# Reading a nanobody interface, one mutation at a time

The surface in question is a patch of strands edged by a helix and several loops. Its middle is greasy, with leucine, isoleucine, valine and proline side chains; its rim carries charge, both acidic and basic. The target is an archaeal endonuclease/exonuclease/phosphatase domain-containing protein, and the binder is a nanobody that covers this patch with its three variable loops, CDR1, CDR2 and CDR3.

Everything here, structures and outcomes alike, was computed, and nothing was measured in a lab.

Target sequence: MKILNWNTHPNNNRTSQALSMFEDLDPDIITLQEVSQEFSQEIELYAKDKSLHVNLTLDWIRRGKPYYLVTILKDIPLETKDLLYRTRRNGLLSKALGWKETLNYSVAELEAQTIINGHLEHHAGPITRRRQLDEMLAQLGDDTNILGVDLNQWFPFEKKSNKRLLRKHNLTDIVRGRTVSNGLCLDGIIVSEDLAQLEYDFEKQFRHGSDHYPLFVEFYD

Starting nanobody: DVQLVESGGGSVQAGGSLRLSCAASGKDLNLLLMGWFRQAPGKEREGVAAGLTYSGSTYYADSVKGRFTVSLDNAENTVYLQMNSLKPEDTALYYCAASRSATTHRLDPRFLAYWGQGTQVTVSS

Co-folded model of the target and the binder:
């Protein structure tokens, strides 16, 4: 099983290289955050050509510009859900301050896996982000869970706290090292223990116009 | 917290026209896909037509292409279905549906989160 998780950055201008990376790696699951409308249109054309399933939902809006969460799958899901975080900044206040408005996360249910694509609120405090993570974890399925996420865990205590929370849910973040060019570890590939116990190769890819590294993992039976 | 209200159903003779409308209301709408589905007696619910709010792209079932037109008014969170050249086979309960997501399978009812109560369309021969 091959998984790619990536915050693509709102101003990414290397989208043709990004699509070439998707083709070369041939992931079973792709979770993307901060996808521009222009890049989402390129992804839809790519996915149509490759007979891939795409789910696109609103990540955030700022000053009338929307940015998307995109989940790309080889299989047609049995069900999808796109959920607003109940815990987030007040939308009217965020609009008045010119901050990001409306944050969703997405859930796709396959025959044997649950896929979650998430992006915790950047300009929120750590308590708000932790509650948003709790909301995502309430959507875990009974089988194998796979989360492609940008946790925005800016503080070292956040990363430690999140690791403890994930362990309580029998989940492991397999990502190692920095995930952002500034040296932070904000992004994760979080999997159930049955996947975490397999042999796997984790690799950061070339950034292709993002400040975040594309995160790639291959699990072996 | 998303409410969909359909209107414009009714009875017409074959070859006639009807226009359906559906208004969405609620908090934090941000709907990406809005569309029309129908269910005839003894049949499964099927996709009729849908539109993407962010691109304006539209999609149609083969059985209605060239006769039906879906259109969107994003400012009013409203979707319309113009039905021309109606046939008795178009007789069904017509549902408005919407989602905060846009899936590749635009006309698959599995991927629509919000549904109206339906409006009856009857086409007599």
């Amino acid at each position: 099983m091959k998984i790619l998780n990536w915050n693509t950055h709102p101003n990414n201008n290397r989208t043709s290289q990004a699509l070439s990376m998707f083709e070369d790696l041939d992931p079973d699951i792709i979770t993307l955050q901060e996808v521009s409308q222009e890049f989402s249109q390129e992804i839809e054309l790519y996915a149509k050509d490759k007979s891939l399933h795409v789910n696109l939902t609103l990540d955030w809006i700022r000053r009338g510009k929307p940015y998307y969460l995109v989940t790309i799958l080889k299989d047609i899901p049995l069900e999808t859900k796109d959920l607003l975080y109940r815990t987030r900044r007040n939308g009217l206040l965020s609009k008045a301050l010119g901050w990001k408005e409306t944050l969703n996360y997405s859930v796709a249910e396959l025959e044997a896996q649950t896929i979650i694509n998430g992006h915790l609120e950047h300009h929120a405090g750590p308590i708000t982000r932790r509650r948003q993570l709790d909301e995502m974890l309430a959507q875990l399925g009974d089988d194998t869970n796979i989360l492609g996420v940008d946790l925005n865990q800016w503080f070292p205590f956040e990363k430690k706290s999140n690791k403890r929370l994930l362990r309580k849910h029998n989940l492991t973040d397999i990502v190692r090292g920095r995930t952002v060019s500034n040296g932070l570890c904000l992004d994760g590939i979080i999997v159930s223990e049955d996947l975490a116990q397999l042999e796997y190769d984790f690799e950061k890819q070339f950034r292709h116009g993002s400040d975040h590294y594309p995160l790639f993992v291959e699990f072996y039976d | 917290d998303v409410q969909l209200v359909e209107s414009g159903g009714g009875s017409v003779q074959a070859g006639g026209s009807l226009r359906l409308s559906c208004a969405a209301s609620g908090k934090d709408l941000n709907l990406l896909l809005m569309g029309w589905f129908r269910q005839a007696p003894g049949k499964e619910r099927e996709g009729v037509a849908a539109g993407l709010t962010y691109s304006g792209s539209t999609y149609y079932a083969d059985s209605v292409k060239g006769r039906f037109t879906v259109s969107l008014d994003n400012a009013e969170n409203t979707v319309y279905l113009q039905m021309n050249s109606l046939k008795p086979e178009d007789t069904a309960l017509y549902y408005c549906a919407a989602s905060r997501s846009a899936t590749t399978h635009r006309l698959d009812p599995r991927f629509l989160a919000y549904w109206g109560q339906g409006t009856q369309v009857t086409v007599s021969s």

Residues are numbered sequentially along each chain. At the start, the binder's Asp28 (CDR1) pairs with the target's Arg88, and Arg106 (CDR3) with the target's Glu44. Leu32 (CDR1) sits on the target's Leu56, Thr57 and Tyr68, while Ala102 and Thr104 (CDR3) bond backbone to backbone with the target's Leu56 and Val54. Each mutant below is compared with the parent, meaning the best design so far.

## Tyr54 to alanine

Is the mutant with alanine in place of Tyr54 predicted to be better, worse, or the same as the parent?

Result: The same, by prediction. Tyr54, in CDR2, bonds through its backbone to the target's Gln37 and through its side chain to Glu44, and rests on Leu56. Alanine keeps only slight contact with Gln37 and Tyr68. The lost contacts don't explain the level result. The parent stays.

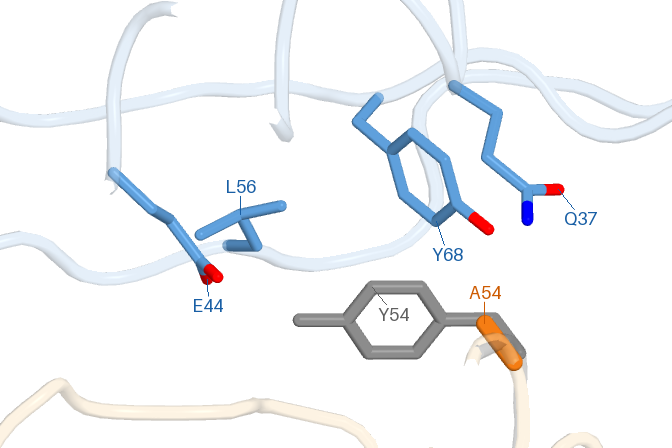
Alanine (orange) in place of Tyr54 (gray), with the target's Gln37, Glu44, Leu56 and Tyr68 in blue. The close-ups each come from a single predicted structure, whose polar contacts are dashed; the description keeps to bonds found in a majority of the models.

## His105 to asparagine

Imagine a binder that differs from the parent only by asparagine in place of His105. How would its predicted affinity compare?

Result: Higher affinity than the parent is predicted. His105, in CDR3, lies against the target's His53 and Ile76; the smaller asparagine only grazes them. Nearby, Thr103 gains contact with Asn55 while Phe111 loses Ile76. These contacts don't account for the gain. This mutant becomes the parent.

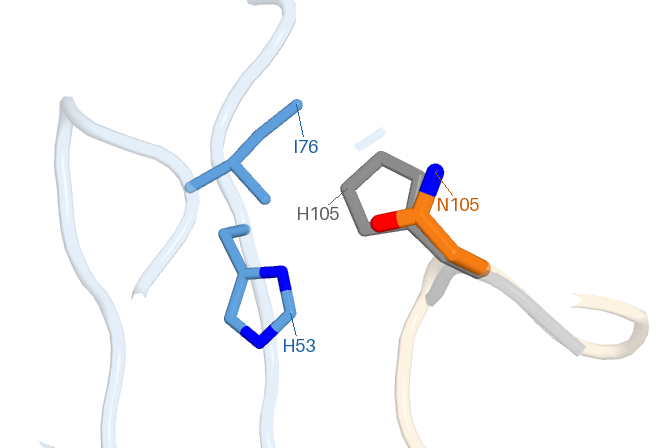
Asparagine in place of His105, beside the target's His53 and Ile76.

## Arg106 to valine

Would the mutant with valine in place of Arg106 be a stronger or a weaker candidate for binding?

Result: Much weaker, the prediction says. Arg106, in CDR3, forms a salt bridge with the target's Glu44, and valine makes no lasting contact at all. Arg110 and Phe111 pick up new contacts with Pro77 and Ile76, but the ranking still drops. The likely reason is that an uncharged side chain leaves Glu44 without its partner. The parent stays.

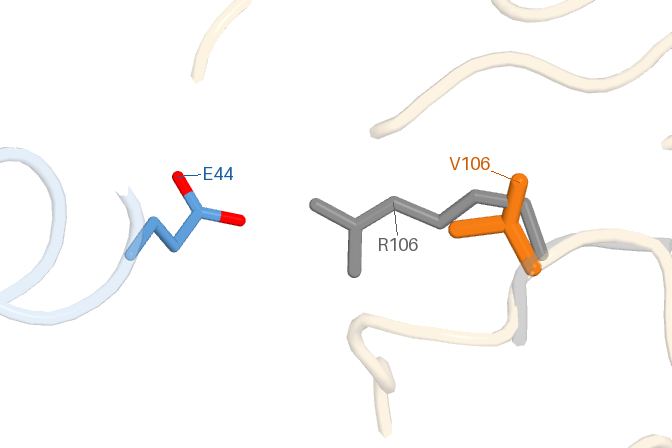
Valine in place of Arg106, with the target's Glu44.

## Arg110 to methionine

Is predicted binding lower or higher after methionine replaces Arg110?

Result: Far lower, as modelled. Arg110, late in CDR3, only skims the target's Ile76, Pro77 and Leu78. Methionine settles more firmly on Leu78, while neighboring Phe111 loses Glu79. More greasy contact doesn't help here; perhaps the positive charge matters more than its light contacts suggest. The parent stays.

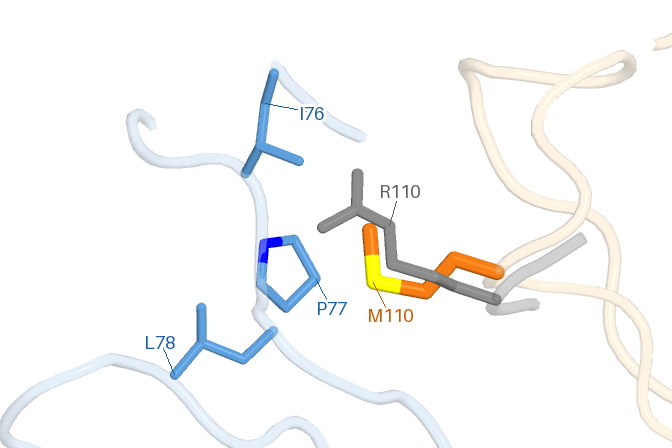
Methionine in place of Arg110, near the target's Ile76, Pro77 and Leu78.

## Leu32 to lysine

Is the mutant with lysine in place of Leu32 predicted to be better, worse, or the same as the parent?

Result: Far worse, by prediction. Leu32, in CDR1, nestles against the target's Leu56, Thr57 and Tyr68. With lysine the whole binder is modelled in a different pose, and the new side chain only brushes Val54. A charged group probably sits poorly in so greasy a spot. The parent stays.

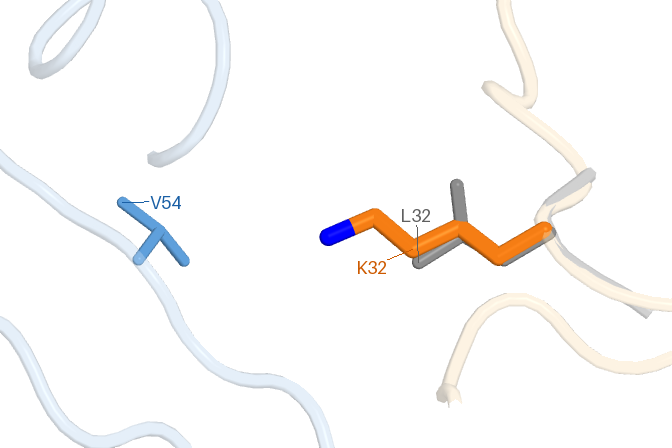
Lysine in place of Leu32, with the old binder laid onto the new pose and the target's Val54 drawn.

## Tyr54 to phenylalanine

Suppose the only change from the parent is phenylalanine in place of Tyr54. How would the predicted affinity compare?

Result: Higher affinity is predicted. Tyrosine's bonds to the target's Gln37 and Glu44 go, along with its contact with Leu56. Phenylalanine instead packs against Leu58, Ile61 and Pro66. A ring without a polar hydroxyl plausibly suits these nonpolar neighbors. This mutant becomes the parent.

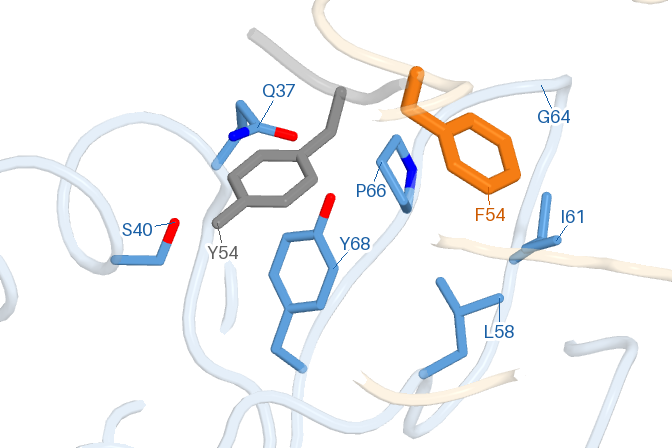
Phenylalanine in place of Tyr54, among the target's Gln37, Ser40, Leu58, Ile61, Gly64, Pro66 and Tyr68.

## Leu32 to isoleucine, Arg100 to asparagine, Thr104 to isoleucine

Would a mutant carrying isoleucine in place of Leu32, asparagine in place of Arg100 and isoleucine in place of Thr104 be a stronger or a weaker candidate?

Result: Much weaker, it is predicted. Ile32 keeps the target's Leu56 and Leu58 but loses Tyr68. Asn100 still touches Asp82, without the backbone bonds Arg100 made to Leu58 and Asp82. Ile104 keeps its backbone pairing with Val54 and gains contact with Glu44, Ala47 and Lys48, but its side chain can no longer hydrogen-bond to Val54's backbone. Losing polar bonds may contribute, though the three mutations can't be separated. The parent stays.

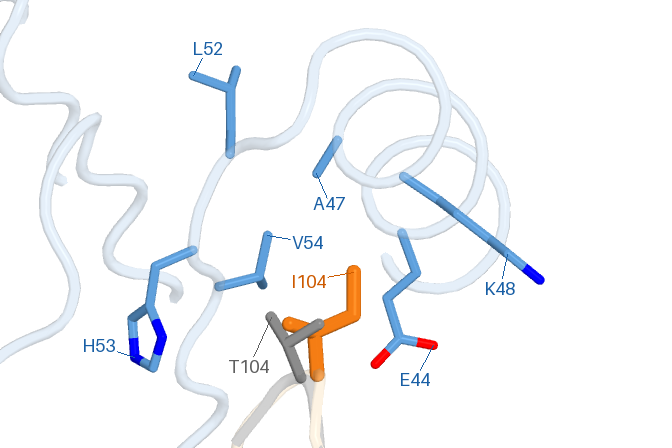
Isoleucine in place of Thr104, with the target's Glu44, Ala47, Lys48, Leu52, His53 and Val54.

## Ala113 to lysine

Is predicted binding lower or higher after lysine replaces Ala113?

Result: Neither; it is predicted to be essentially the same. Ala113, at the end of CDR3, barely meets the target's Asp82. Lysine reaches Thr80 and Lys81 as well, but just as lightly. Its charge might be welcome near Asp82 and unwelcome near Lys81, which would fit a level result. The parent stays.

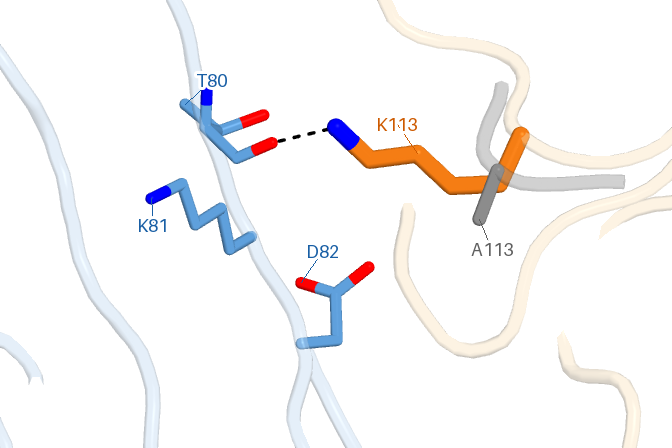
Lysine in place of Ala113, near the target's Thr80, Lys81 and Asp82.

## Phe54 to leucine

Is the mutant with leucine in place of Phe54 predicted to be better, worse, or the same as the parent?

Result: Far worse, by prediction. Phe54 packs on the target's Leu58, Ile61 and Pro66; leucine keeps Pro66, adds Tyr68 and loses the other two. Leucine is greasy too, so what is missing may be the flat aromatic ring. The parent stays.

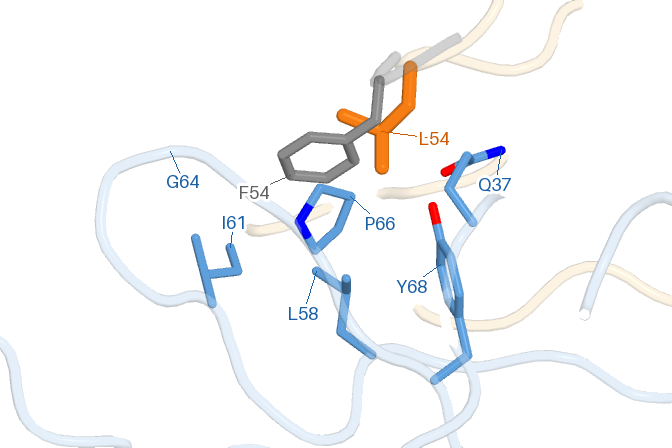
Leucine in place of Phe54, among the target's Gln37, Leu58, Ile61, Gly64, Pro66 and Tyr68.

## Asp28 to tyrosine

Take the parent and change only Asp28, to tyrosine. How would the predicted affinity compare?

Result: Comparable affinity, roughly unchanged, is predicted. Asp28, in CDR1, holds a salt bridge with the target's Arg88 and touches Leu84. Tyrosine gives up the charge pairing but lies against both residues, and that aromatic contact may make up for it. The parent stays.

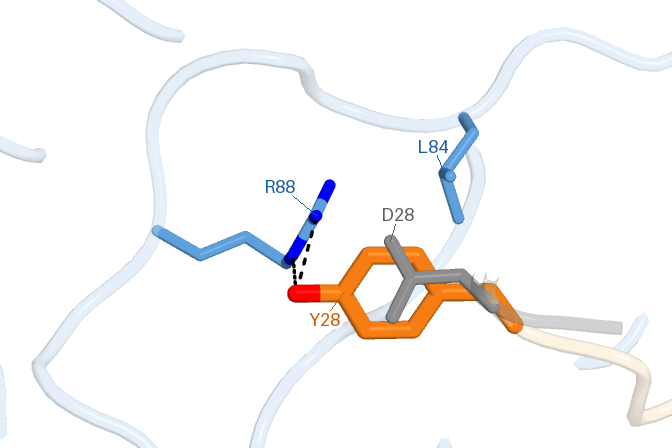
Tyrosine in place of Asp28, with the target's Leu84 and Arg88.

## Phe54 to leucine, Asn105 to histidine, Ala113 to aspartate

Would a mutant with leucine in place of Phe54, histidine in place of Asn105 and aspartate in place of Ala113 be a stronger or a weaker candidate?

Result: Much weaker, according to the prediction. The model can't place this mutant reliably on the target, so there are no new contacts to read. Leucine at 54 was already predicted to be far worse by itself; what the other two mutations add is unknown. The parent stays.

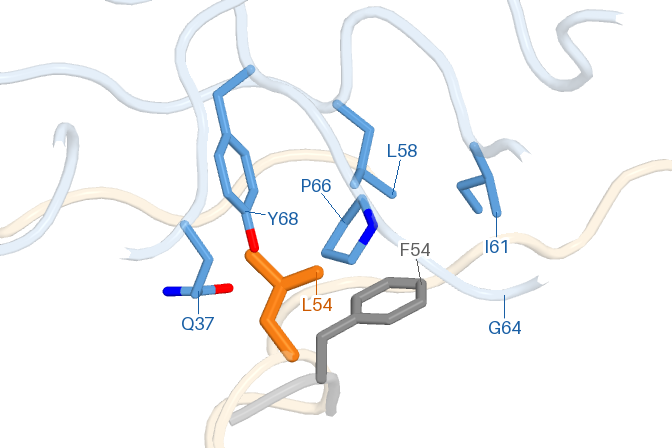
Leucine in place of Phe54, the mutant laid onto the earlier design's pose, with the target's Gln37, Leu58, Ile61, Gly64, Pro66 and Tyr68.

## Ser55 to tryptophan, Thr103 to serine, Arg110 to lysine

Is predicted binding lower or higher after tryptophan replaces Ser55, serine replaces Thr103 and lysine replaces Arg110?

Result: Higher, by prediction. Ser55, in CDR2, hardly meets the target's Gln37 and Gln41. Trp55 spreads over both, plus Ser40, Glu44, Leu56 and Tyr68, and hydrogen-bonds to Tyr68. Ser103 touches His53 more lightly than threonine did. Lys110 keeps the positive charge, bonds to Pro77's backbone and packs on Leu78. Tryptophan's large surface is a plausible contributor, but the trio can't be split. This mutant becomes the parent.

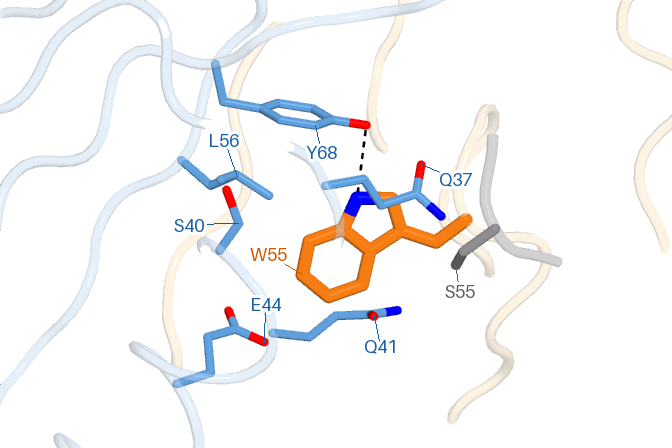
Tryptophan in place of Ser55, with the target's Gln37, Ser40, Gln41, Glu44, Leu56 and Tyr68.

## Phe54 to leucine, Trp55 to serine, Ser103 to threonine

Is the mutant with leucine in place of Phe54, serine in place of Trp55 and threonine in place of Ser103 predicted to be better, worse, or the same as the parent?

Result: Far worse, by prediction. Leu54 again loses the target's Leu58 and Ile61, and Ser55 keeps only a faint touch on Gln37. Thr103 regains His53 and Asn55. Two aromatic rings vanish at once, and leucine at 54 was harmful alone in the earlier parent; the share owed to Trp55 stays open. The parent stays.

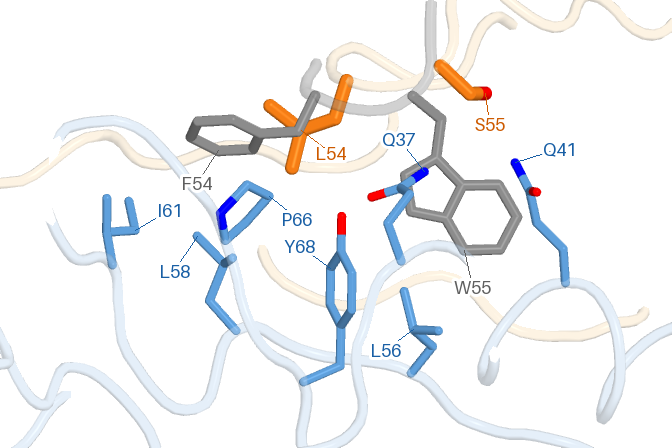
Serine in place of Trp55 and leucine in place of Phe54, with the target's Gln37, Gln41, Leu56, Leu58, Ile61, Pro66 and Tyr68.

## Ala102 to aspartate

Imagine the parent with a single change, aspartate in place of Ala102. How would its predicted affinity compare?

Result: Far lower affinity is predicted. Ala102, in CDR3, pairs backbone to backbone with the target's Leu56. With aspartate, no reliable placement emerges. A larger, charged side chain may not be tolerated where the two backbones run so close. The parent stays.

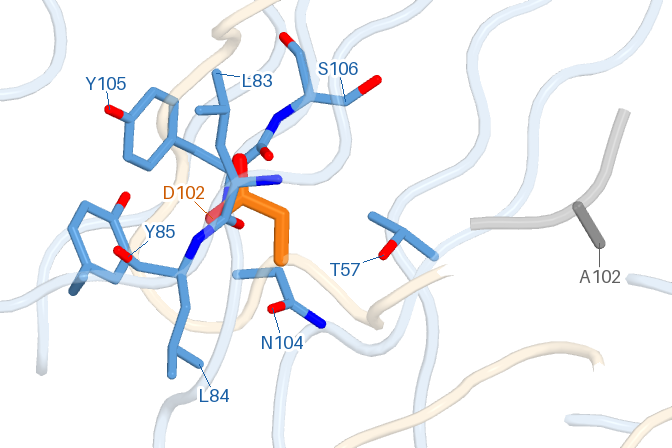
Aspartate in place of Ala102, the mutant laid onto the earlier design's pose, with the target's Thr57, Leu83, Leu84, Tyr85, Asn104, Tyr105 and Ser106.

## The best design

The overall best is the parent that came from the tryptophan, serine and lysine trio. It differs from the start by Phe54, Trp55, Ser103, Asn105 and Lys110, and is predicted to bind far better.

Final nanobody: DVQLVESGGGSVQAGGSLRLSCAASGKDLNLLLMGWFRQAPGKEREGVAAGLTFWGSTYYADSVKGRFTVSLDNAENTVYLQMNSLKPEDTALYYCAASRSASTNRLDPKFLAYWGQGTQVTVSS

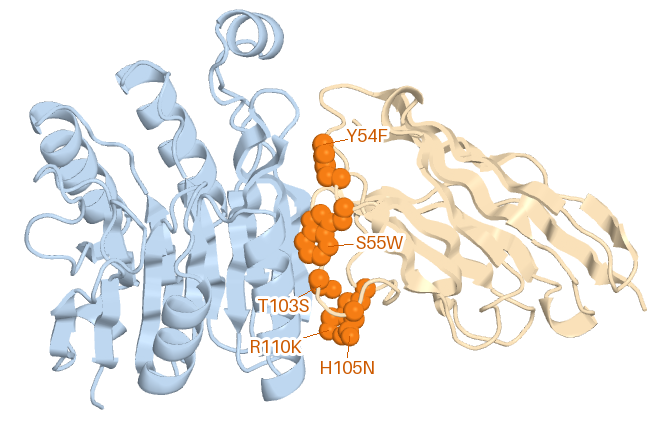
The whole final complex, target in pale blue and binder in pale orange, with the side chains that differ from the start as orange spheres.

## What this target wants from a binder

The predictions favor an aromatic, nonpolar side chain at 54, against the target's Leu58, Ile61 and Pro66. Phenylalanine beat tyrosine and leucine fell far behind, though alanine's level result against tyrosine remains a puzzle. Beside it, a broad tryptophan at 55 looks promising, but it was never tested alone.

Keep Arg106 opposite the target's Glu44, and a positive charge at 110: methionine there did badly, while lysine appeared in a winning trio. Keep leucine at 32 and avoid lysine; isoleucine is unresolved. Keep alanine at 102, where aspartate did badly, and be wary of changing Arg100 and Thr104, which were altered only together. Asparagine is favored over histidine at 105, for reasons the contacts don't show.

Positions 28 and 113 look more forgiving: tyrosine and lysine, respectively, changed little. The broad lesson is to match grease with aromatic rings, answer Glu44 with positive charge, and keep charge out of the greasy middle.